The target was a MarR family DNA-binding transcriptional regulator from Actinomycetota.

Target sequence: MGTSEERELVGQWRELMTCYNKVACDLDRELQDQHGLGLSEFEALDRLIESGQEKLRMHELAEGMYLSQSAFSRTVARLERAGLVGRSMCMDDRRAMFVKPTDDGRARHAEARDTHRKVLGHHLG

Starting antibody Fv, numbered sequentially along each chain: VH: QVQLVQSGAEVKKPGASVKVSCKASGYNFLKLHINWVRQAPGQGLEWMGDIDPGDGSTQYDKKFQGRVTMTRDTSISTAYMELSRLRSDDTAVYYCARESLLEPWPVGMDVWGQGTTVTVSS VL: DIQMTQSPSFLSASVGDRVTITCRASYGVEIDLAWYQQKPEKAPKRLIYAASELDSGVPSRFSGSGSGTEFTLTISSLQPEDFATYYCQQFDGLSITFGQGTKLEIK

In silico complex, binder last:
């Protein structure tokens, strides 16, 4: 009784995971091949730029990304090393660190955005 | 308060292994990485690697890759560092140190264990 | 791999002196730099994080400055308890490296 329902729930869960992993894998590959960006790096840039704000608090960006702390910090570090984002600390609030896109980051995002939406549309459309 | 307490001194022969423990208290062990740093006599600090106690993931400095294993036991809030195939130049004090965050960004190590002396001699 | 170079490696000074220790990174690390003090047979103690932020309980005679590739630790008026070895440490979000240390001794 409960065993049959359990198998169906686990099956549905595994189907979701398979779909997610397939889409994420394709996104990561296409973004890397065409634009030199991993999926997480693009997602951070996209969220920064689509926010419409000049910069975001580091905490605000992290909340929206559903990454572990270490995965998030590595994502931002890769973007910064590539010259696509910059960080700054607020002098008035020493506990506030901000992140903002650079001009190169905005340019790279504009190019990569079309690829990202195209791959999503292919899988989810 | 917040503290890291390490296991006692060890004397080993070349070729053996050593496993040092680091027990955390006074904070949520799962939230912050534990780093391992060593210091040979008269020498500077050398980062060996770290572990995320939440999921057990590790990263190791390339100098120690293949010889070091970092683990944890979340039930007793304890991190471990094991170094294998010991050589005389592995004689050092080994420290564990807690990651410090300016949420969510790491900003160094704010709490250190007392150190564990490991002596490797024939 | 980032290389961290401290200078000087050794410094002799008198109580009351102003001392400056520098740390240079081979790549830019923004403000991802911390300073530590270590006394003989003791664990290191963090003094400064994020290049210039003083840890709680650290005397105001200590200050840090710099960004990118060049950083300084300054002690404005040296006290007897400040004779120690000082280390910088970078975190570029990907790896951790310490400088080789600066031993500060009494003249």
């Amino acid at each position: 009784m409960g065993t049959s329902e359990e198998r169906e729930l686990v099956g549905q869960w595994r189907e979701l995971m398979t779909c997610y992993n397939k889409v994420a894998c394709d996104l990561d590959r296409e973004l890397q091949d065409q634009h030199g960006l991993g999926l997480s790096e693009f997602e951070a840039l996209d969220r920064l730029i689509e926010s419409g704000q000049e910069k975001l608090r580091m905490h605000e960006l992290a909340e929206g990304m559903y990454l572990s702390q270490s995965a998030f910090s590595r994502t931002v570090a890769r973007l910064e090393r590539a010259g696509l984002v910059g960080r700054s600390m607020c002098m008035d609030d020493r506990r506030a660190m901000f992140v903002k896109p650079t001009d190169d980051g905005r340019a790279r995002h504009a190019e990569a955005r079309d690829t990202h939406r195209k791959v999503l549309g292919h899988h989810l459309g | 308060q917040v503290q890291l307490v390490q296991s006692g001194a060890e004397v080993k022969k070349p070729g053996a292994s050593v496993k040092v423990s680091c027990k955390a208290s006074g904070y949520n062990f799962l939230k912050l990485h534990i780093n391992w740093v060593r210091q040979a006599p008269g020498q500077g600090l050398e980062w060996m690697g770290d572990i995320d106690p939440g999921d057990g993931s590790t990263q190791y400095d390339k100098k120690f890759q293949g010889r070091v294993t970092m683990t944890r036991d979340t039930s007793i809030s304890t991190a471990y560092m094991e170094l294998s195939r010991l050589r005389s130049d592995d004689t050092a004090v080994y420290y564990c140190a807690r990651e410090s965050l300016l949420e969510p960004w790491p900003v160094g190590m704010d709490v250190w264990g007392q150190g564990t002396t490991v002596t490797v001699s024939s | 791999d980032i290389q961290m170079t401290q200078s000087p490696s050794f410094l002799s000074a008198s109580v009351g002196d102003r001392v400056t220790i520098t740390c240079r990174a081979s790549y830019g690390v923004e403000i991802d730099l911390a300073w530590y003090q270590q006394k003989p047979e003791k664990a290191p103690k963090r003094l400064i994080y994020a290049a210039s932020e003083l840890d709680s309980g650290v005397p105001s005679r200590f200050s840090g400055s710099g960004s990118g590739t060049e950083f300084t630790l300054t002690i404005s008026s040296l006290q007897p308890e400040d004779f120690a070895t000082y280390y910088c440490q970078q975190f570029d979000g990907l790896s951790i490296t310490f400088g080789q240390g600066t031993k500060l001794e009494i003249k």

All structures and binding effects here came from computation, not experiment.

The first candidate had histidine in place of heavy-chain (HC) Leu101 and glutamate in place of light-chain (LC) Asp32. The leucine had rested against target Gln69, and the aspartate had formed a salt bridge with target Arg87 near target Glu80. The pair was predicted to weaken binding greatly, so the starting design remained the template, the best design so far. No reliable complex emerged, leaving either mutation a possible cause.

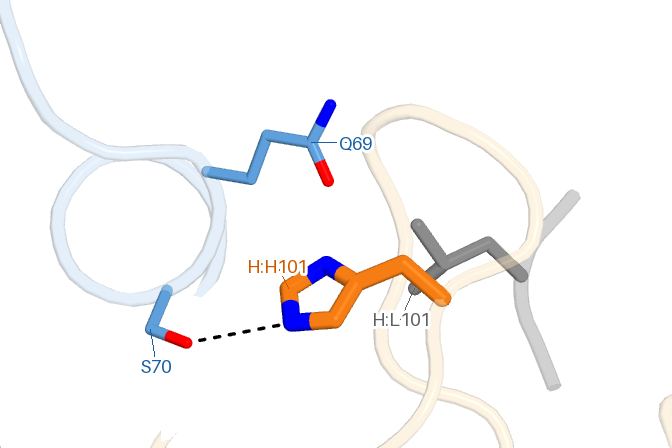
Histidine (orange) in place of HC Leu101 (gray), beside target Gln69 and Ser70 (blue). Throughout, dashed lines are the polar contacts of just the one model drawn; some don't hold up in repeat predictions, and the text doesn't count them.

Next came asparagine in place of LC Val29, which had grazed target Arg87, and isoleucine in place of LC Glu53, which had lain against target Met89. This candidate was expected to be a stronger binder and became the template. The asparagine hydrogen-bonded to target Glu80 and leaned on Arg87, while the isoleucine met target Met91 and Arg95. Either the added hydrogen bond or the more hydrophobic packing may have helped.

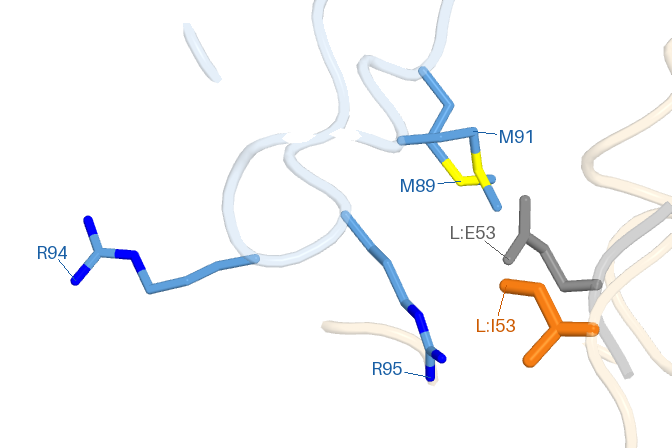
Isoleucine in place of LC Glu53, near target Met89, Met91 and Arg95.

Phenylalanine in place of LC Tyr49 altered a framework residue that had hydrogen-bonded to target Arg95. The mutation was predicted to be neutral and was not kept. Without its hydroxyl, the ring only brushed Arg95, suggesting that the bond had contributed little.

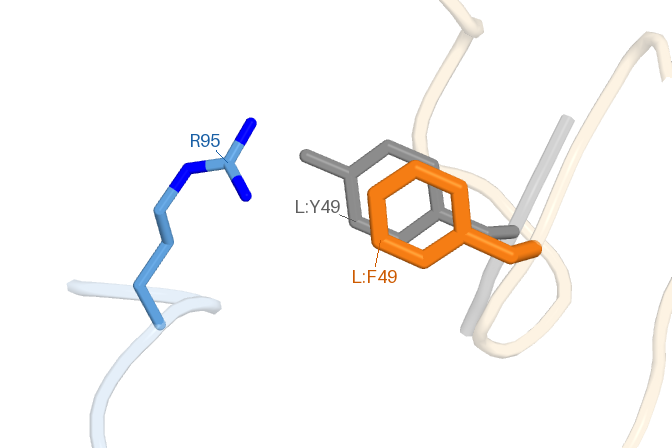
Phenylalanine in place of LC Tyr49, beside target Arg95.

Leucine in place of HC Trp105 was paired with arginine in place of LC Ser52. The tryptophan, in CDR-H3, had nestled among target Met58, Ser73, Val76, Arg87 and Met97, whereas the serine had scarcely reached target Met91. The candidate was predicted to bind far worse and could not be placed confidently. Leucine probably could not fill the space of the broad indole ring, although the arginine's effect was not separated.

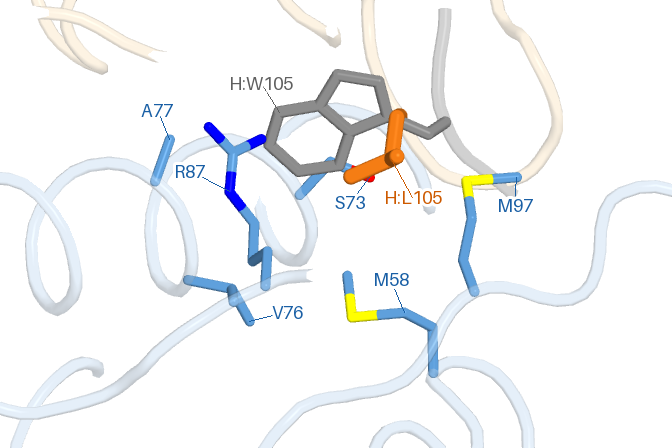
Leucine in place of HC Trp105, among target Met58, Val76, Arg87 and Met97.

The following candidate carried glycine in place of HC Glu103, which had no steady target contact, and phenylalanine in place of LC Ile31, which had covered target strand residues Arg87, Ser88, Met89 and Met97. Binding was predicted to stay about the same, and the template stood. Phenylalanine kept those partners and glycine skimmed target Arg95, suggesting that the strand surface had room for a larger hydrophobic group.

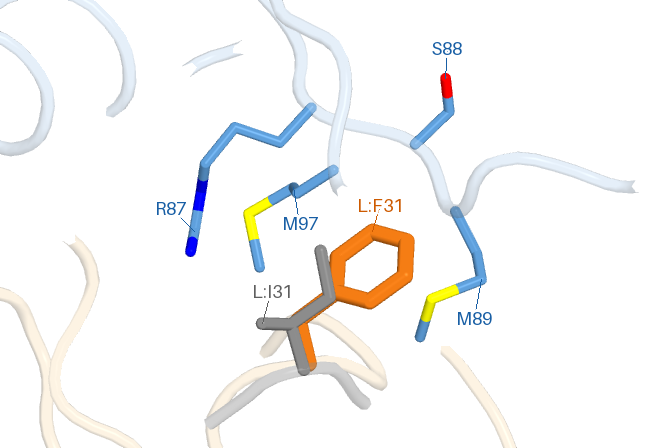
Phenylalanine in place of LC Ile31, against target Arg87, Ser88, Met89 and Met97.

Glutamate was then tried in place of LC Ala50, a CDR-L2 residue touching target Met89. It was predicted to impair binding severely. No dependable pose was obtained, but a long, charged side chain plausibly fitted poorly where a methyl group had met methionine.

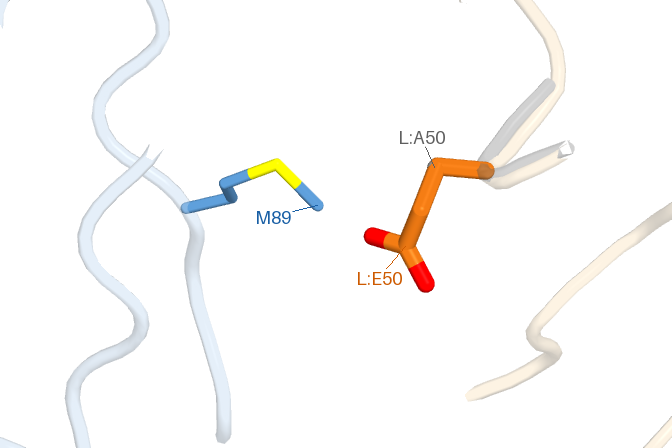
Glutamate in place of LC Ala50, overlaid on the template's pose near target Met89.

Glycine in place of HC Pro106 came with aspartate in place of LC Tyr27. The proline had lightly touched target Gln69, and the tyrosine target Glu80 and Arg81. This candidate was expected to be a weaker binder. It sat differently on the target, with the aspartate salt-bridged to Arg81 and the glycine just reaching Arg87. A looser CDR-H3 or the missing aromatic ring may have outweighed the new charge pair.

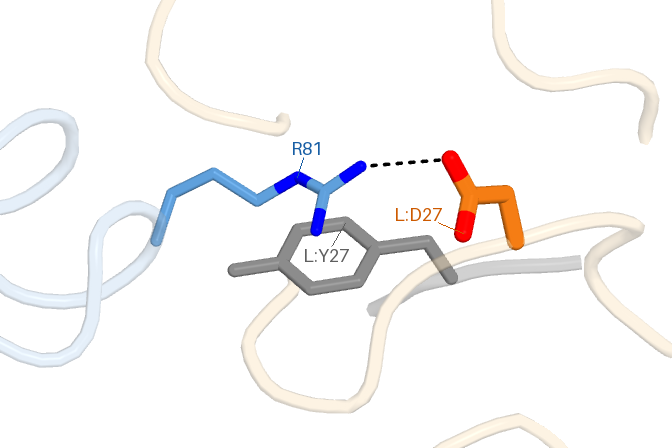
Aspartate in place of LC Tyr27 near target Arg81, with the template overlaid on the candidate's pose.

Another candidate combined aspartate in place of LC Asn29 with tyrosine in place of LC Gly93. The asparagine had engaged target Glu80 and Arg87, and the glycine had skirted target helix residues Ser73, Arg74 and Ala77. The mutations were predicted to be strongly deleterious, and no trustworthy complex resulted. Repulsion between aspartate and Glu80, or crowding of the helix by tyrosine, could have been responsible.

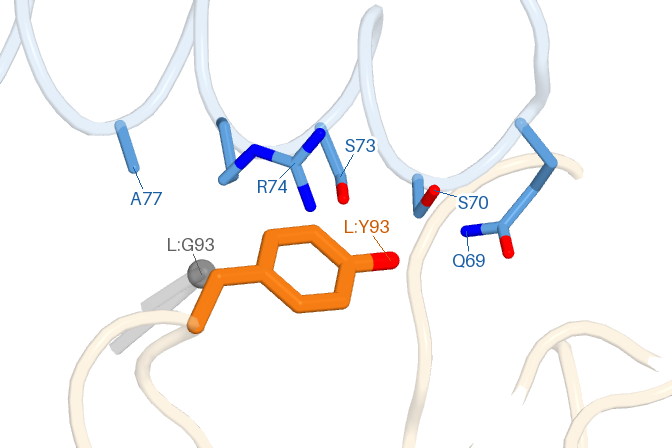
Tyrosine in place of LC Gly93, overlaid on the template's pose near target Ser73, Arg74 and Ala77.

Serine in place of HC Pro104 changed a CDR-H3 residue that had pressed against target Met58 and Phe72. The mutation was predicted to improve binding and was carried forward. Serine itself only brushed target His59, Ala62 and Gln69, but neighbouring HC Glu103 now formed a salt bridge with target Arg57, touched Met58 and hydrogen-bonded to the His59 backbone. Removing proline's constraint probably let the loop bring this glutamate into position.

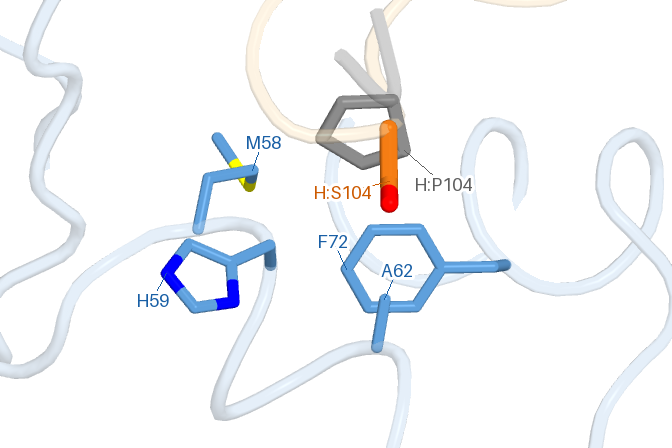
Serine in place of HC Pro104, near target Met58, His59, Ala62 and Phe72.

On this template, tyrosine was put in place of HC Glu103, which had contacted target Arg57, Met58, His59 and Met97. The candidate was predicted to bind much worse. Its pose was uncertain, but a bulky, neutral ring presumably could not replace the carboxylate's salt bridge and hydrogen bonding.

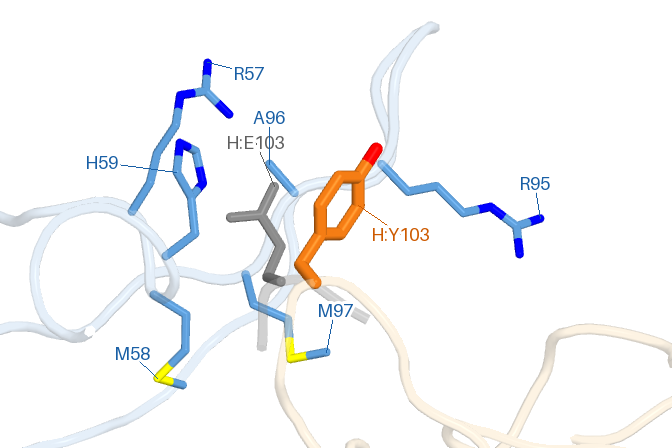
Tyrosine in place of HC Glu103, near target Arg57, His59 and Met97.

Threonine in place of HC Asp52 and tryptophan in place of LC Ile96 altered CDR-H2 and CDR-L3 positions with no steady target contact. Together they were predicted to strengthen binding, and both entered the template. Neither new residue settled against the target, and HC Glu103 lost its contact with target Met58, so the contacts did not explain the gain.

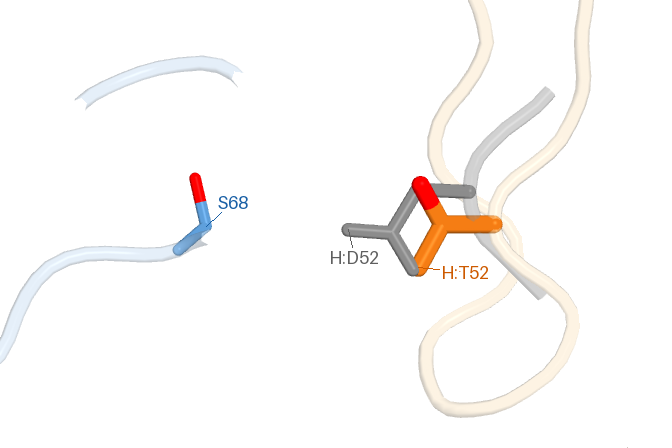
Threonine in place of HC Asp52, shown with target Ser68.

The next mutations were isoleucine in place of HC Leu101, by now only grazing target Gln69, and arginine in place of LC Phe91, which had rested on target Ser73. They were predicted to weaken binding sharply. Isoleucine packed against Gln69, but arginine found no steady partner, and HC Glu103 lost its backbone-to-backbone bond with target His59. Exchanging an aromatic ring for a charge may have unsettled the loops, though neither mutation was tested alone.

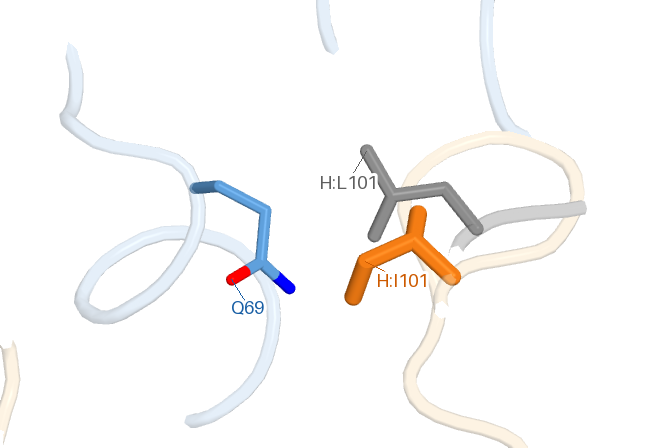
Isoleucine in place of HC Leu101, beside target Gln69.

Glycine in place of HC Glu103 returned, now with isoleucine in place of LC Asn29. The glutamate had held target Arg57, His59 and Met97, and the asparagine target Glu80 and Arg87. The result was expected to be a far weaker binder. Glycine retained only the backbone bond to His59, and isoleucine made no hydrogen bond to Glu80. Both losses could have mattered, and glycine had probably been tolerated earlier because the glutamate was not yet engaged.

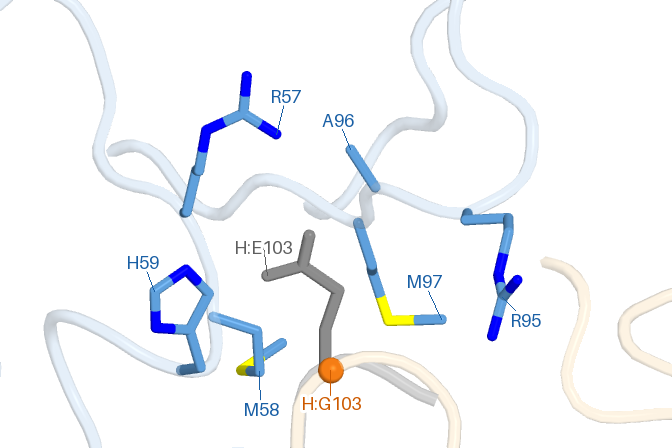
Glycine in place of HC Glu103, near target Arg57, His59 and Met97.

Serine in place of LC Ala50 was combined with methionine in place of LC Asp92. In this template, the old residues had only glancing contact with target Met89 and Ala77, respectively. The pair was predicted to be highly deleterious and gave no reliable pose. Such light contacts did not explain the loss, although a need for a small nonpolar residue at LC 50 would also fit the earlier glutamate result.

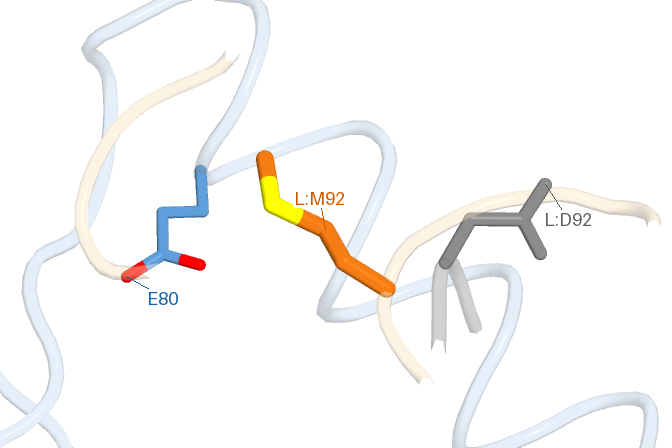
Methionine in place of LC Asp92, overlaid on the template's pose near target Glu80.

Phenylalanine in place of LC Ile31 was then tested alone, where isoleucine still lay across target Arg87, Ser88, Met89 and Met97. It was predicted to leave binding essentially unchanged and was not adopted. The ring met the same residues, while LC Asn29 gained a hydrogen bond to Arg87 and HC Leu102 lost contact with Met97. Extra bulk apparently offered no net advantage.

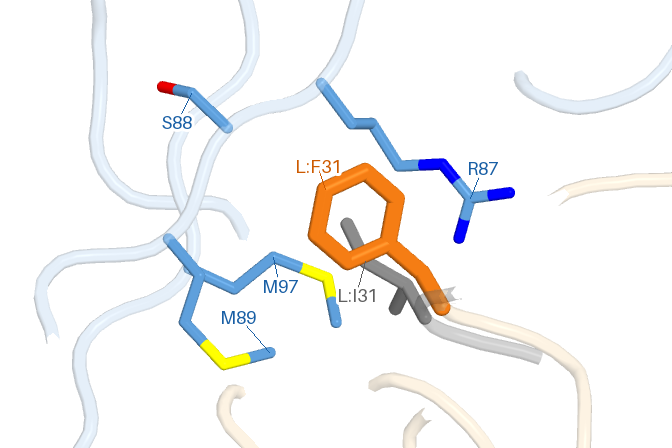
Phenylalanine in place of LC Ile31, beside target Arg87, Ser88, Met89 and Met97.

Leucine in place of LC Gly93 changed a CDR-L3 residue whose backbone now hydrogen-bonded to target Ser73 and Arg74. This was predicted to impair binding greatly. Leucine reached target Ala77 and Arg81, and LC Asp92 gained a salt bridge with Arg81, but the backbone bonds disappeared. As may have happened with tyrosine, a large side chain probably kept the loop from hugging the helix.

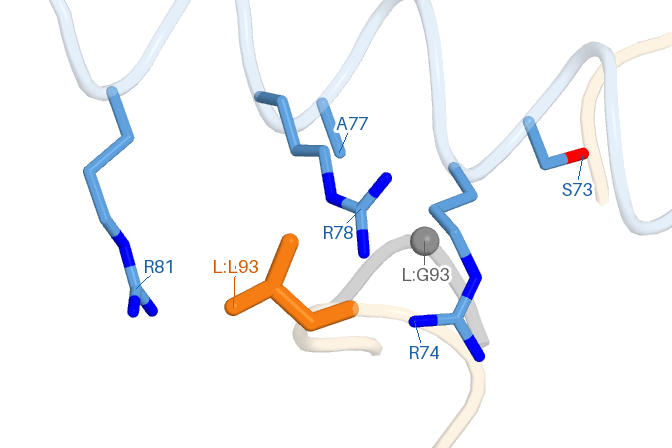
Leucine in place of LC Gly93, near target Ser73, Arg74, Ala77 and Arg81.

Leucine in place of HC His33 accompanied arginine in place of HC Glu103. The histidine had hydrogen-bonded to target Gln69, and the glutamate had bonded to target Arg57 and His59. The candidate was predicted to bind far worse. Leucine merely lay against Gln69, while arginine kept contact with target Met97 but bonded instead to the target Arg94 backbone. Charge reversal beside Arg57 was a likely cause, possibly compounded by the lost Gln69 bond.

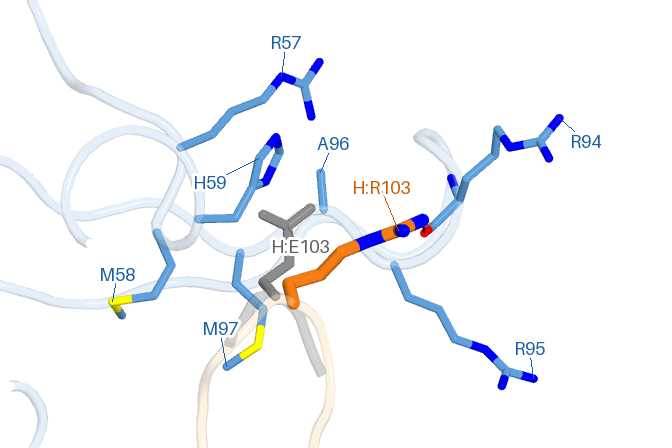
Arginine in place of HC Glu103, near target Arg57, His59, Arg94 and Met97.

The best design overall carried threonine in place of HC Asp52, serine in place of HC Pro104, asparagine in place of LC Val29, isoleucine in place of LC Glu53 and tryptophan in place of LC Ile96. It was predicted to bind far better than the start, with a confidently modelled interface.

Final sequence: VH: QVQLVQSGAEVKKPGASVKVSCKASGYNFLKLHINWVRQAPGQGLEWMGDITPGDGSTQYDKKFQGRVTMTRDTSISTAYMELSRLRSDDTAVYYCARESLLESWPVGMDVWGQGTTVTVSS VL: DIQMTQSPSFLSASVGDRVTITCRASYGNEIDLAWYQQKPEKAPKRLIYAASILDSGVPSRFSGSGSGTEFTLTISSLQPEDFATYYCQQFDGLSWTFGQGTKLEIK

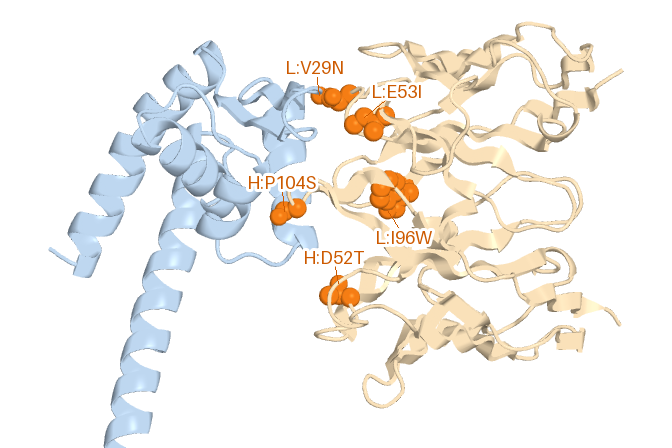
The final complex, with the target pale blue, the binder pale orange and side chains that differ from the start as orange spheres.

In CDR-H3, the predictions favored a large aromatic at HC 105 between the target's helices and strands, a hydrophobic HC 102 against target Met89 and Met97, and glutamate at HC 103 facing target Arg57 and His59, with serine rather than proline at HC 104. In the light chain, they favored a neutral hydrogen-bond donor at LC 29 near target Glu80, isoleucine or phenylalanine at LC 31, alanine at LC 50 and glycine at LC 93 against the helix. HC His33, LC Asp32, LC Ile53 and LC Phe91 also contacted the target, though their mutations were only tested in pairs. The predictions argued against losing the engaged acid at HC 103, putting an acid at LC 50, adding bulk at LC 93 and, less certainly, shrinking HC 105.